Client: The target is a polyprotein from Zophobas morio, possibly just one domain of it.

Target sequence: MDTGITFSDQRGSVNQLVAYSDADYASDEDRKSISGVVVILNGGPVSWMSRKQTIVADSTTYAEYVAAYMATKEIIWVRGLLADLGVMQRQPTIVHMDNAAAEHLVRNPVHHGRTKHIDVKFHYTRDAYQRGEIDINHVGTTEQLADMFTKPLSRDKFANNLKLLNLHSV

Starting binder: MRRRIERLSADITIPKEEGRAVIEILEKDEEGRLEVIHKVVPPLPPDLSEVDLEDVAEKLVDAIARYAELNDVEVEVRKIRIFR

Folding the sequences together gives this model.
């Protein structure tokens, strides 16, 4: 029996899972950055978040790295659910980023030694990259869909940004 | 902080034509109001009329439990509705 399930117009065609991650560096009074993450399957958003980071990043690069870690966790979860439903991802899921230094850290992990929490995130994301579950692609700042979620958002703004996200993802 | 949200609330409804589950993660603001900070719409098969709805519901509940572990939050599934 064919158990292939597709989330497109064609059965058995490639299911395209992609993500965007971005961060707004140290904009709050407590100097915590805000992560924006968007995960899209076949042009439809399946996860989106605007979340204050729990640690204080000491650079734009680290703030964006933490956002990429959060996107990686979402991707691995979605991939696991899709696999349970009989839909395997055959290729790495692309995480779009607009910070070249953070992109380099995902591909070429080095010891940091700043905090244990950053080291754990570093290893988690590196392992996903090395297993071929994620890959990184650079995106221009004007095409960074996660940017609209890198601010503290009211319920109404969060819902309105979903409308904008659906327009861009079509 | 390991617990940003007191509970993850999931309203799982699988209607024939609009089978969508939504996970909302909420955080209290400084005035004590709950704000949605993270929304997840788990992917589901596009044609639910051809699938075992209880099997899909079980897989979704299991996926929500894994989501809670991955994000170090507590989860309570309040309602599962399956429509024919």

Consultant: No binder here has been made or tested, so all structures and binding effects are predictions.

Client: What happens with phenylalanine in place of the binder's Tyr67? That helix residue touches the target's Trp77 and hydrogen-bonds to its Glu74.

Consultant: This mutant is a far poorer predicted binder, with no reliable pose, so the starting design remains the incumbent, the best so far. Only a hydroxyl is removed, which suggests that this group matters here.

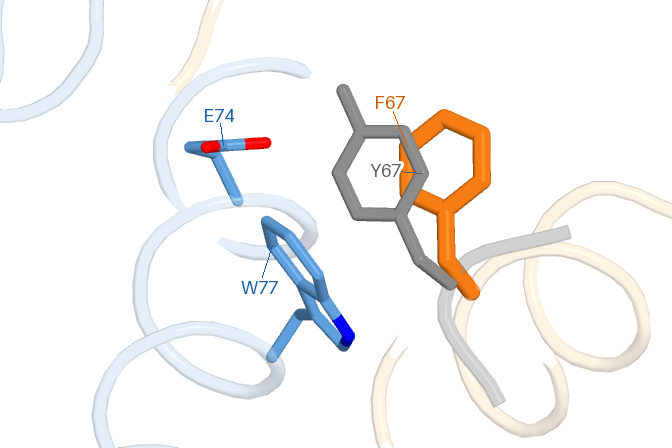
Phenylalanine in place of Tyr67 near target Glu74 and Trp77, with the old side chain gray, the new one orange and target residues blue. Dashes in these pictures mark polar contacts in a single prediction; only those that persist from model to model count as bonds in the text.

Client: And methionine in place of the binder's Ala63, which lies against target Trp77 and Leu81, its backbone hydrogen-bonded to Trp77?

Consultant: That is computed to be strongly unfavorable and is dropped. No convincing complex forms, perhaps because a long side chain cannot fit so close to the target helix.

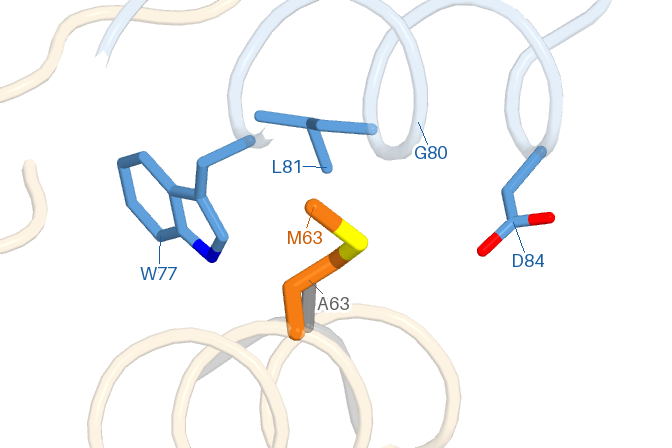
Methionine in place of Ala63, with target Trp77, Gly80, Leu81 and Asp84.

Client: Consider threonine in place of the binder's Ile37, asparagine in place of Lys39 and methionine in place of Tyr67. The first two pair their backbones with target Ser50 and Trp48. Ile37 also touches target Arg51, Lys39 touches Trp48 and Phe158, and Tyr67 meets Glu74 and Trp77.

Consultant: Together they are predicted to impair binding severely, and the incumbent stands. The pose is uncertain. Losing Tyr67 could be enough, but the effects cannot be separated.

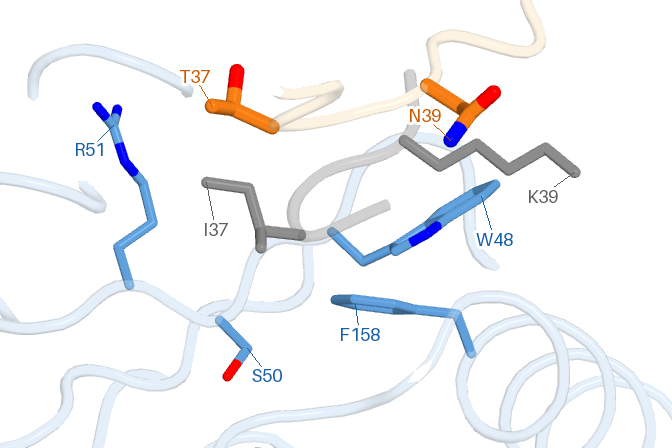
Asparagine in place of Lys39 and threonine in place of Ile37, with target Trp48, Ser50, Arg51 and Phe158.

Client: What about just glycine in place of the binder's Lys39, whose side chain rests on target Trp48 and Phe158?

Consultant: It is a better predicted binder and becomes the incumbent. The backbone bond to target Trp48 survives, and binder Leu70 now reaches target Trp77, though binder His38 and Lys59 lose hydrogen bonds to target Ser47 and Asp84, respectively. Shedding bulk may let the strands settle together more comfortably.

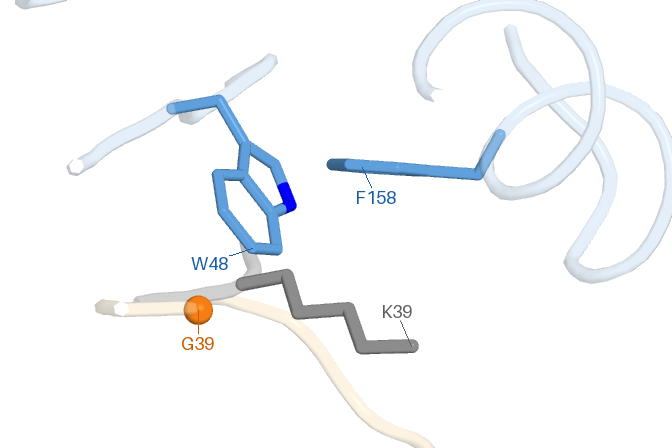
Glycine in place of Lys39, with target Trp48 and Phe158.

Client: Take isoleucine in place of the binder's Gly39, backbone-bonded to target Trp48, with valine in place of Pro45, which now has no lasting contact.

Consultant: The pair is computed to be highly unfavorable, yields no dependable pose and is discarded. Isoleucine may crowd the strand pairing, although the loop mutation could also be responsible.

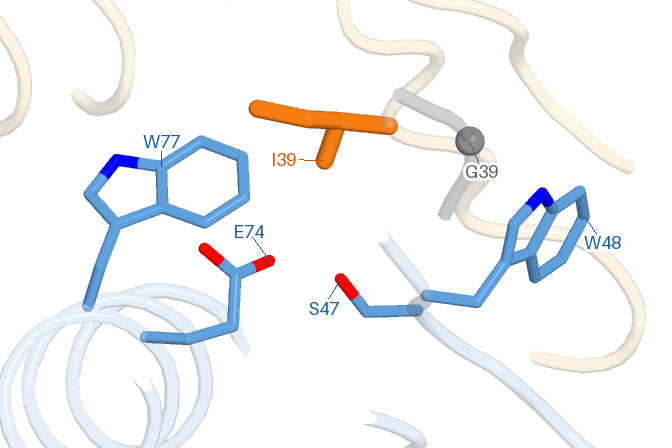
Isoleucine in place of Gly39, with target Ser47, Trp48, Glu74 and Trp77.

Client: How does phenylalanine in place of the binder's His38 fare? The histidine touches target Met49 and Trp77 and hydrogen-bonds to Glu74.

Consultant: Predicted binding is greatly impaired, so histidine stays. The mutant finds no clear docking position. Its larger, nonpolar ring cannot hydrogen-bond to the target's glutamate, a plausible cause.

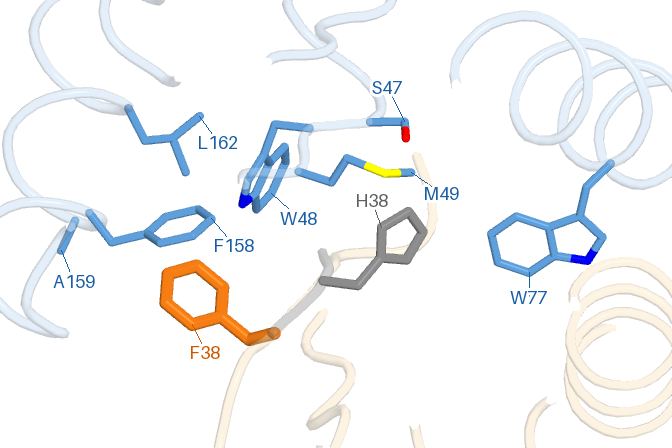
Phenylalanine in place of His38, overlaid on the earlier pose, with target residues including Trp48, Met49 and Trp77.

Client: And serine in place of the binder's His38, beside the same target Met49, Glu74 and Trp77?

Consultant: This is predicted to improve binding, and it is carried forward. Ser38 keeps the Glu74 bond and Met49 contact and adds a hydrogen bond to the backbone of target Trp48. Binder Glu24 also gains a salt bridge to target Arg155, and binder Val36 meets target Phe158. A small hydrogen-bond donor seems to suit this spot.

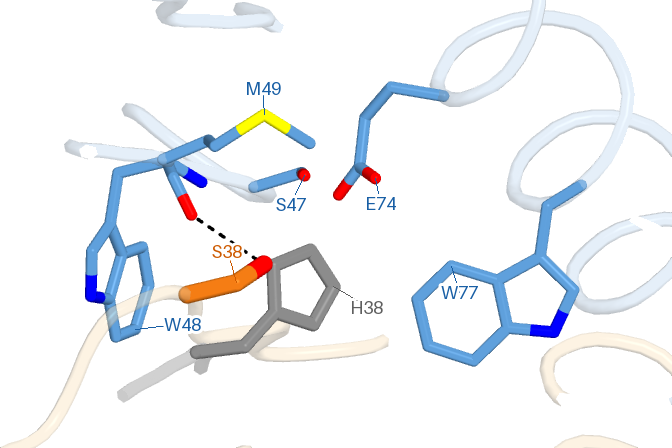
Serine in place of His38, with target Ser47, Trp48, Met49, Glu74 and Trp77.

Client: What of asparagine in place of the binder's Val41, which touches target Trp48 and pairs its backbone with Val46?

Consultant: The mutation is computed to be roughly neutral and is not adopted. Both interactions persist, so the backbone probably matters more than the side chain.

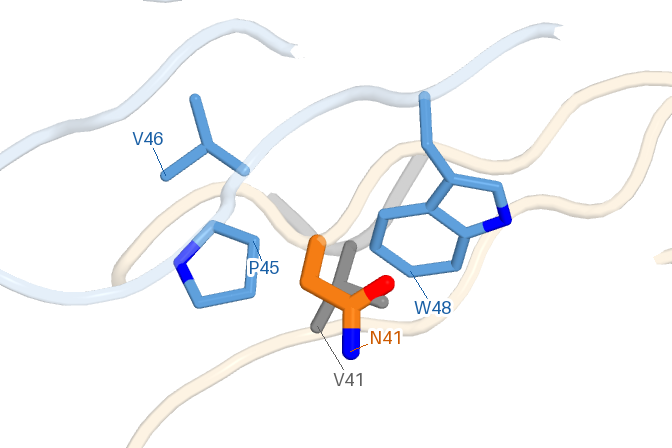
Asparagine in place of Val41, with target Pro45, Val46 and Trp48.

Client: Suppose we have aspartate in place of the binder's Tyr67, which in this incumbent just leans on target Trp77.

Consultant: That gives a much poorer predicted binder with no trustworthy pose, so tyrosine stays. Aspartate removes the aromatic surface and puts negative charge near target Glu74, and either could be costly.

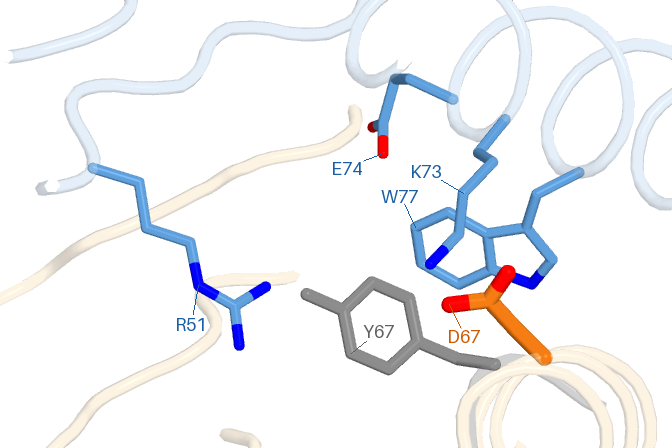
Aspartate in place of Tyr67, with target Arg51, Lys73, Glu74 and Trp77.

Client: How about leucine in place of the binder's Val40 and tyrosine in place of Asn71? The valine touches target Trp77, and the asparagine hydrogen-bonds to target Lys73.

Consultant: They are predicted to impair binding sharply and are rejected. Leu40 touches target Ser47 and Trp77, while Tyr71 lies against Lys73 and bonds to Glu74. Other contacts appear too, but binder Glu6, Ser38 and Pro42 lose their hold on target Arg51, Met49 and Leu81, respectively. The added bulk may shift the binder.

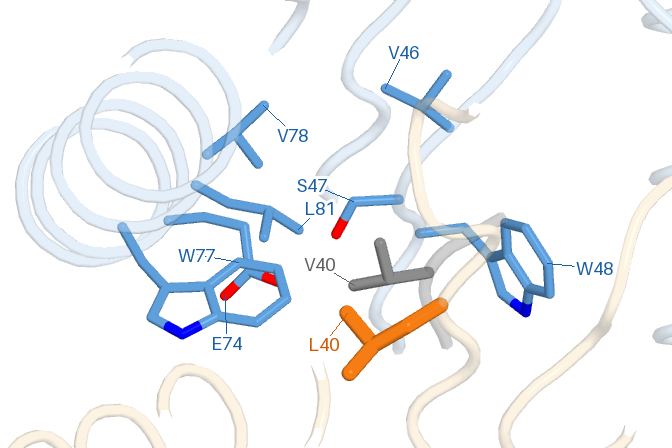
Leucine in place of Val40, with target residues including Ser47, Trp77 and Leu81.

Client: And alanine in place of the binder's Gly39, with its backbone bond to target Trp48?

Consultant: Predicted binding is essentially unchanged, and glycine is retained. Alanine keeps the bond and touches Trp48, so there is apparently room for a methyl group.

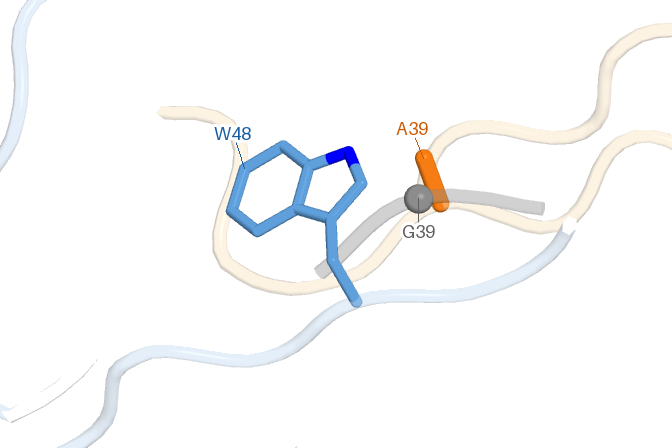
Alanine in place of Gly39, with target Trp48.

Client: Consider glutamine in place of the binder's Glu27, aspartate in place of Leu70 and tryptophan in place of Asn71. On the target, Glu27 grazes Arg51, Leu70 touches Lys73, Trp77 and Tyr124, and Asn71 bonds to Lys73.

Consultant: The combination is computed to be very unfavorable and is set aside. Gln27 has no stable contact, Asp70 has only a backbone bond to target Lys73, and Trp71 spreads over target Met49, Arg51, Met70 and Lys73. Despite new contacts with target Asp84 and Leu85, binder Ser38 and Pro42 again lose packing. Lost hydrophobic cover at 70 or bulk at 71 could be to blame.

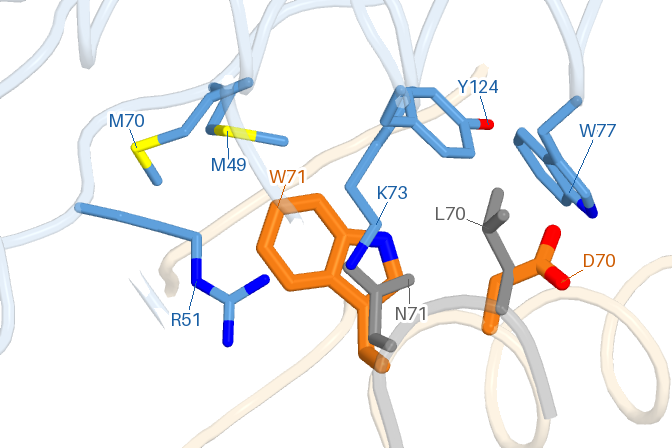
Tryptophan in place of Asn71 and aspartate in place of Leu70, with target Met49, Arg51, Met70, Lys73, Trp77 and Tyr124.

Client: What does threonine in place of the binder's Arg66 do? The arginine forms a salt bridge with target Asp84.

Consultant: It makes a poorer predicted binder, so arginine stays. Thr66 touches target Trp77 and binder Leu60 reaches target Leu81, while binder Leu70 leaves target Lys73. The new packing seemingly cannot replace the charge pair.

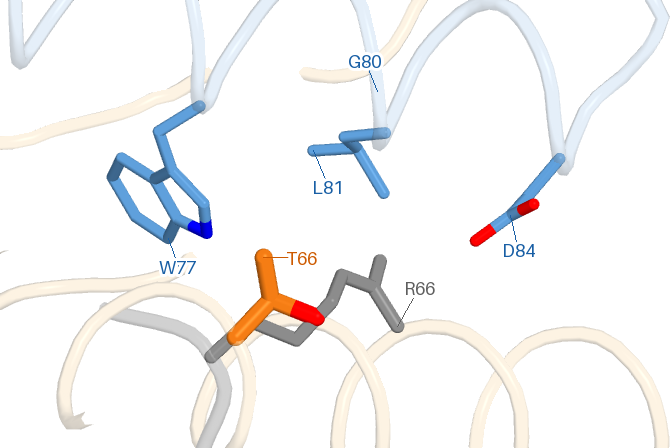
Threonine in place of Arg66, with target Trp77, Gly80, Leu81 and Asp84.

Client: And arginine in place of the binder's Glu24, the salt-bridge partner of target Arg155?

Consultant: This is predicted to impair binding heavily and is not kept. No reliable pose emerges, probably because attraction turns into repulsion between two positive charges.

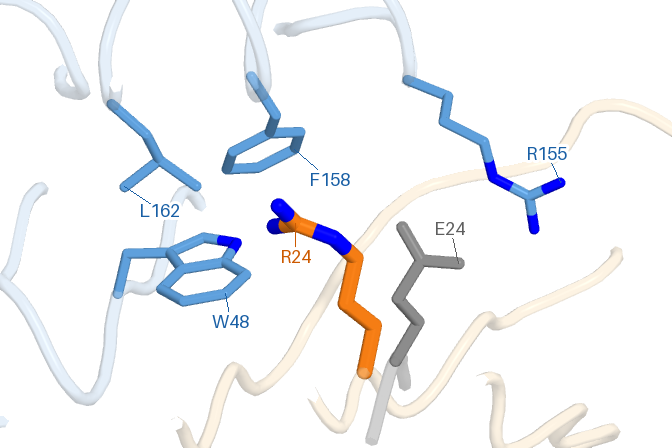
Arginine in place of Glu24, overlaid on the earlier pose, with target Trp48, Arg155, Phe158 and Leu162.

Client: What about isoleucine in place of the binder's Pro15 and aspartate in place of Glu50? Neither original residue consistently touches the target.

Consultant: The pair is computed to be favorable, giving a new incumbent. Neither new residue engages the target, and binder Ala63 loses its packing against target Trp77. The contacts do not explain the gain.

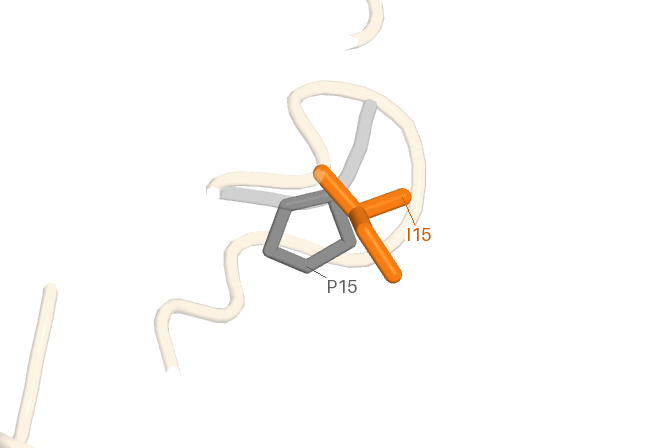
Isoleucine in place of Pro15, with no target residue near enough to draw.

Client: Take arginine in place of the binder's Glu24, proline in place of Leu60 and glutamate in place of Arg66. Glu24 and Arg66 form salt bridges with target Arg155 and Asp84, and Leu60 brushes target Leu81.

Consultant: This mutant is a far poorer predicted binder, without a credible pose, and the incumbent holds. Arg24 was already damaging alone. Glu66 may add repulsion, and proline may distort the binder's helix.

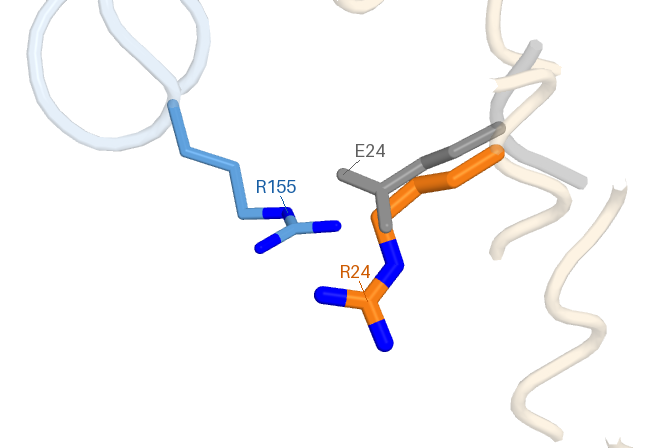
Arginine in place of Glu24, overlaid on the earlier pose, with target Arg155.

Client: How about tyrosine in place of the binder's Leu26, proline in place of Val36 and serine in place of Ala63? On the target, Leu26 skims Arg155, Val36 touches Phe158, and Ala63 bonds through its backbone to Trp77.

Consultant: These are predicted to improve binding, and all are kept. Tyr26 has no persistent contact, Pro36 rests on target Trp48, and Ser63 keeps the backbone bond while touching target Leu81. Binder Val41 and Leu70 lose contact with target Trp48 and Lys73, respectively. The new packing may help, but no single mutation can be credited.

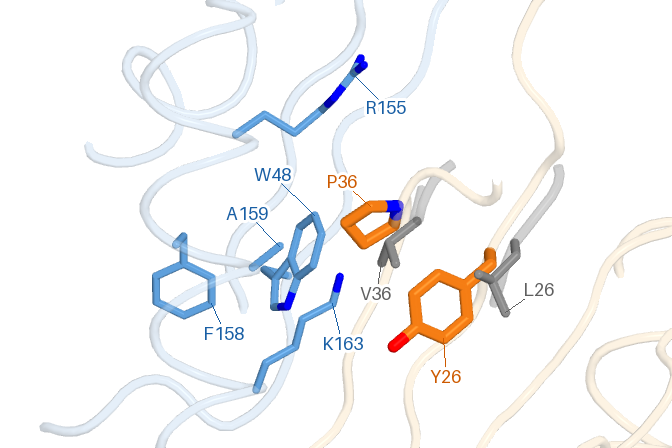
Proline in place of Val36 and tyrosine in place of Leu26, with target Trp48, Arg155, Phe158, Ala159 and Lys163.

Client: Which design is best overall?

Consultant: That last mutant, a far better predicted binder than the start, with a confidently modelled interface. It carries Ile15, Tyr26, Pro36, Ser38, Gly39, Asp50 and Ser63.

Final sequence: MRRRIERLSADITIIKEEGRAVIEIYEKDEEGRLEPISGVVPPLPPDLSDVDLEDVAEKLVDSIARYAELNDVEVEVRKIRIFR

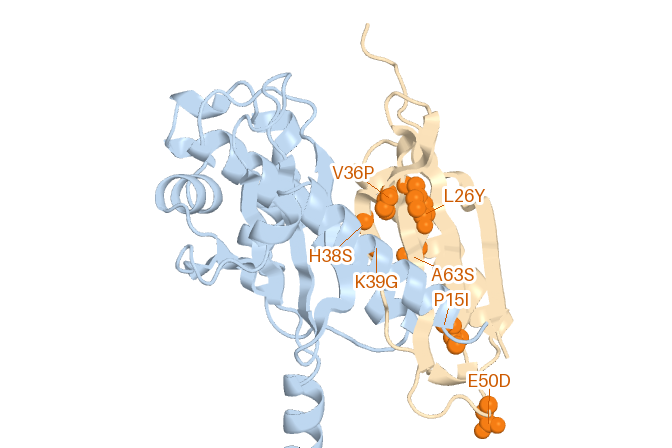
The final complex, with the target pale blue, the binder pale orange and side chains that differ from the start as orange spheres.

Client: So what does this target want from a binder?

Consultant: The predictions favor a strand whose residues 37, 39 and 41 pair their backbones with target Ser50, Trp48 and Val46. Binder position 38 does best with a small donor, serine, facing target Glu74. Position 39 suits glycine or alanine, and 41 tolerates a polar residue.

They also favor hydrophobic cover for target Trp77 and its neighbors, supplied by binder Ile23, Val40, Pro42, Pro43, Tyr67 and Leu70, with a small residue at 63. Neither phenylalanine nor aspartate can stand in for Tyr67. Around this core, charges should be complementary: binder Arg66 faces target Asp84, binder Glu6 and Glu27 face Arg51, and an acid faces Arg155, Glu35 in the final model and Glu24 earlier.

The predictions argue against phenylalanine at 38, a long side chain at 63, positive charge at 24 and losing Arg66. Bulk at 39, 40 or 71 also looks risky, though that evidence comes mostly from combined mutations.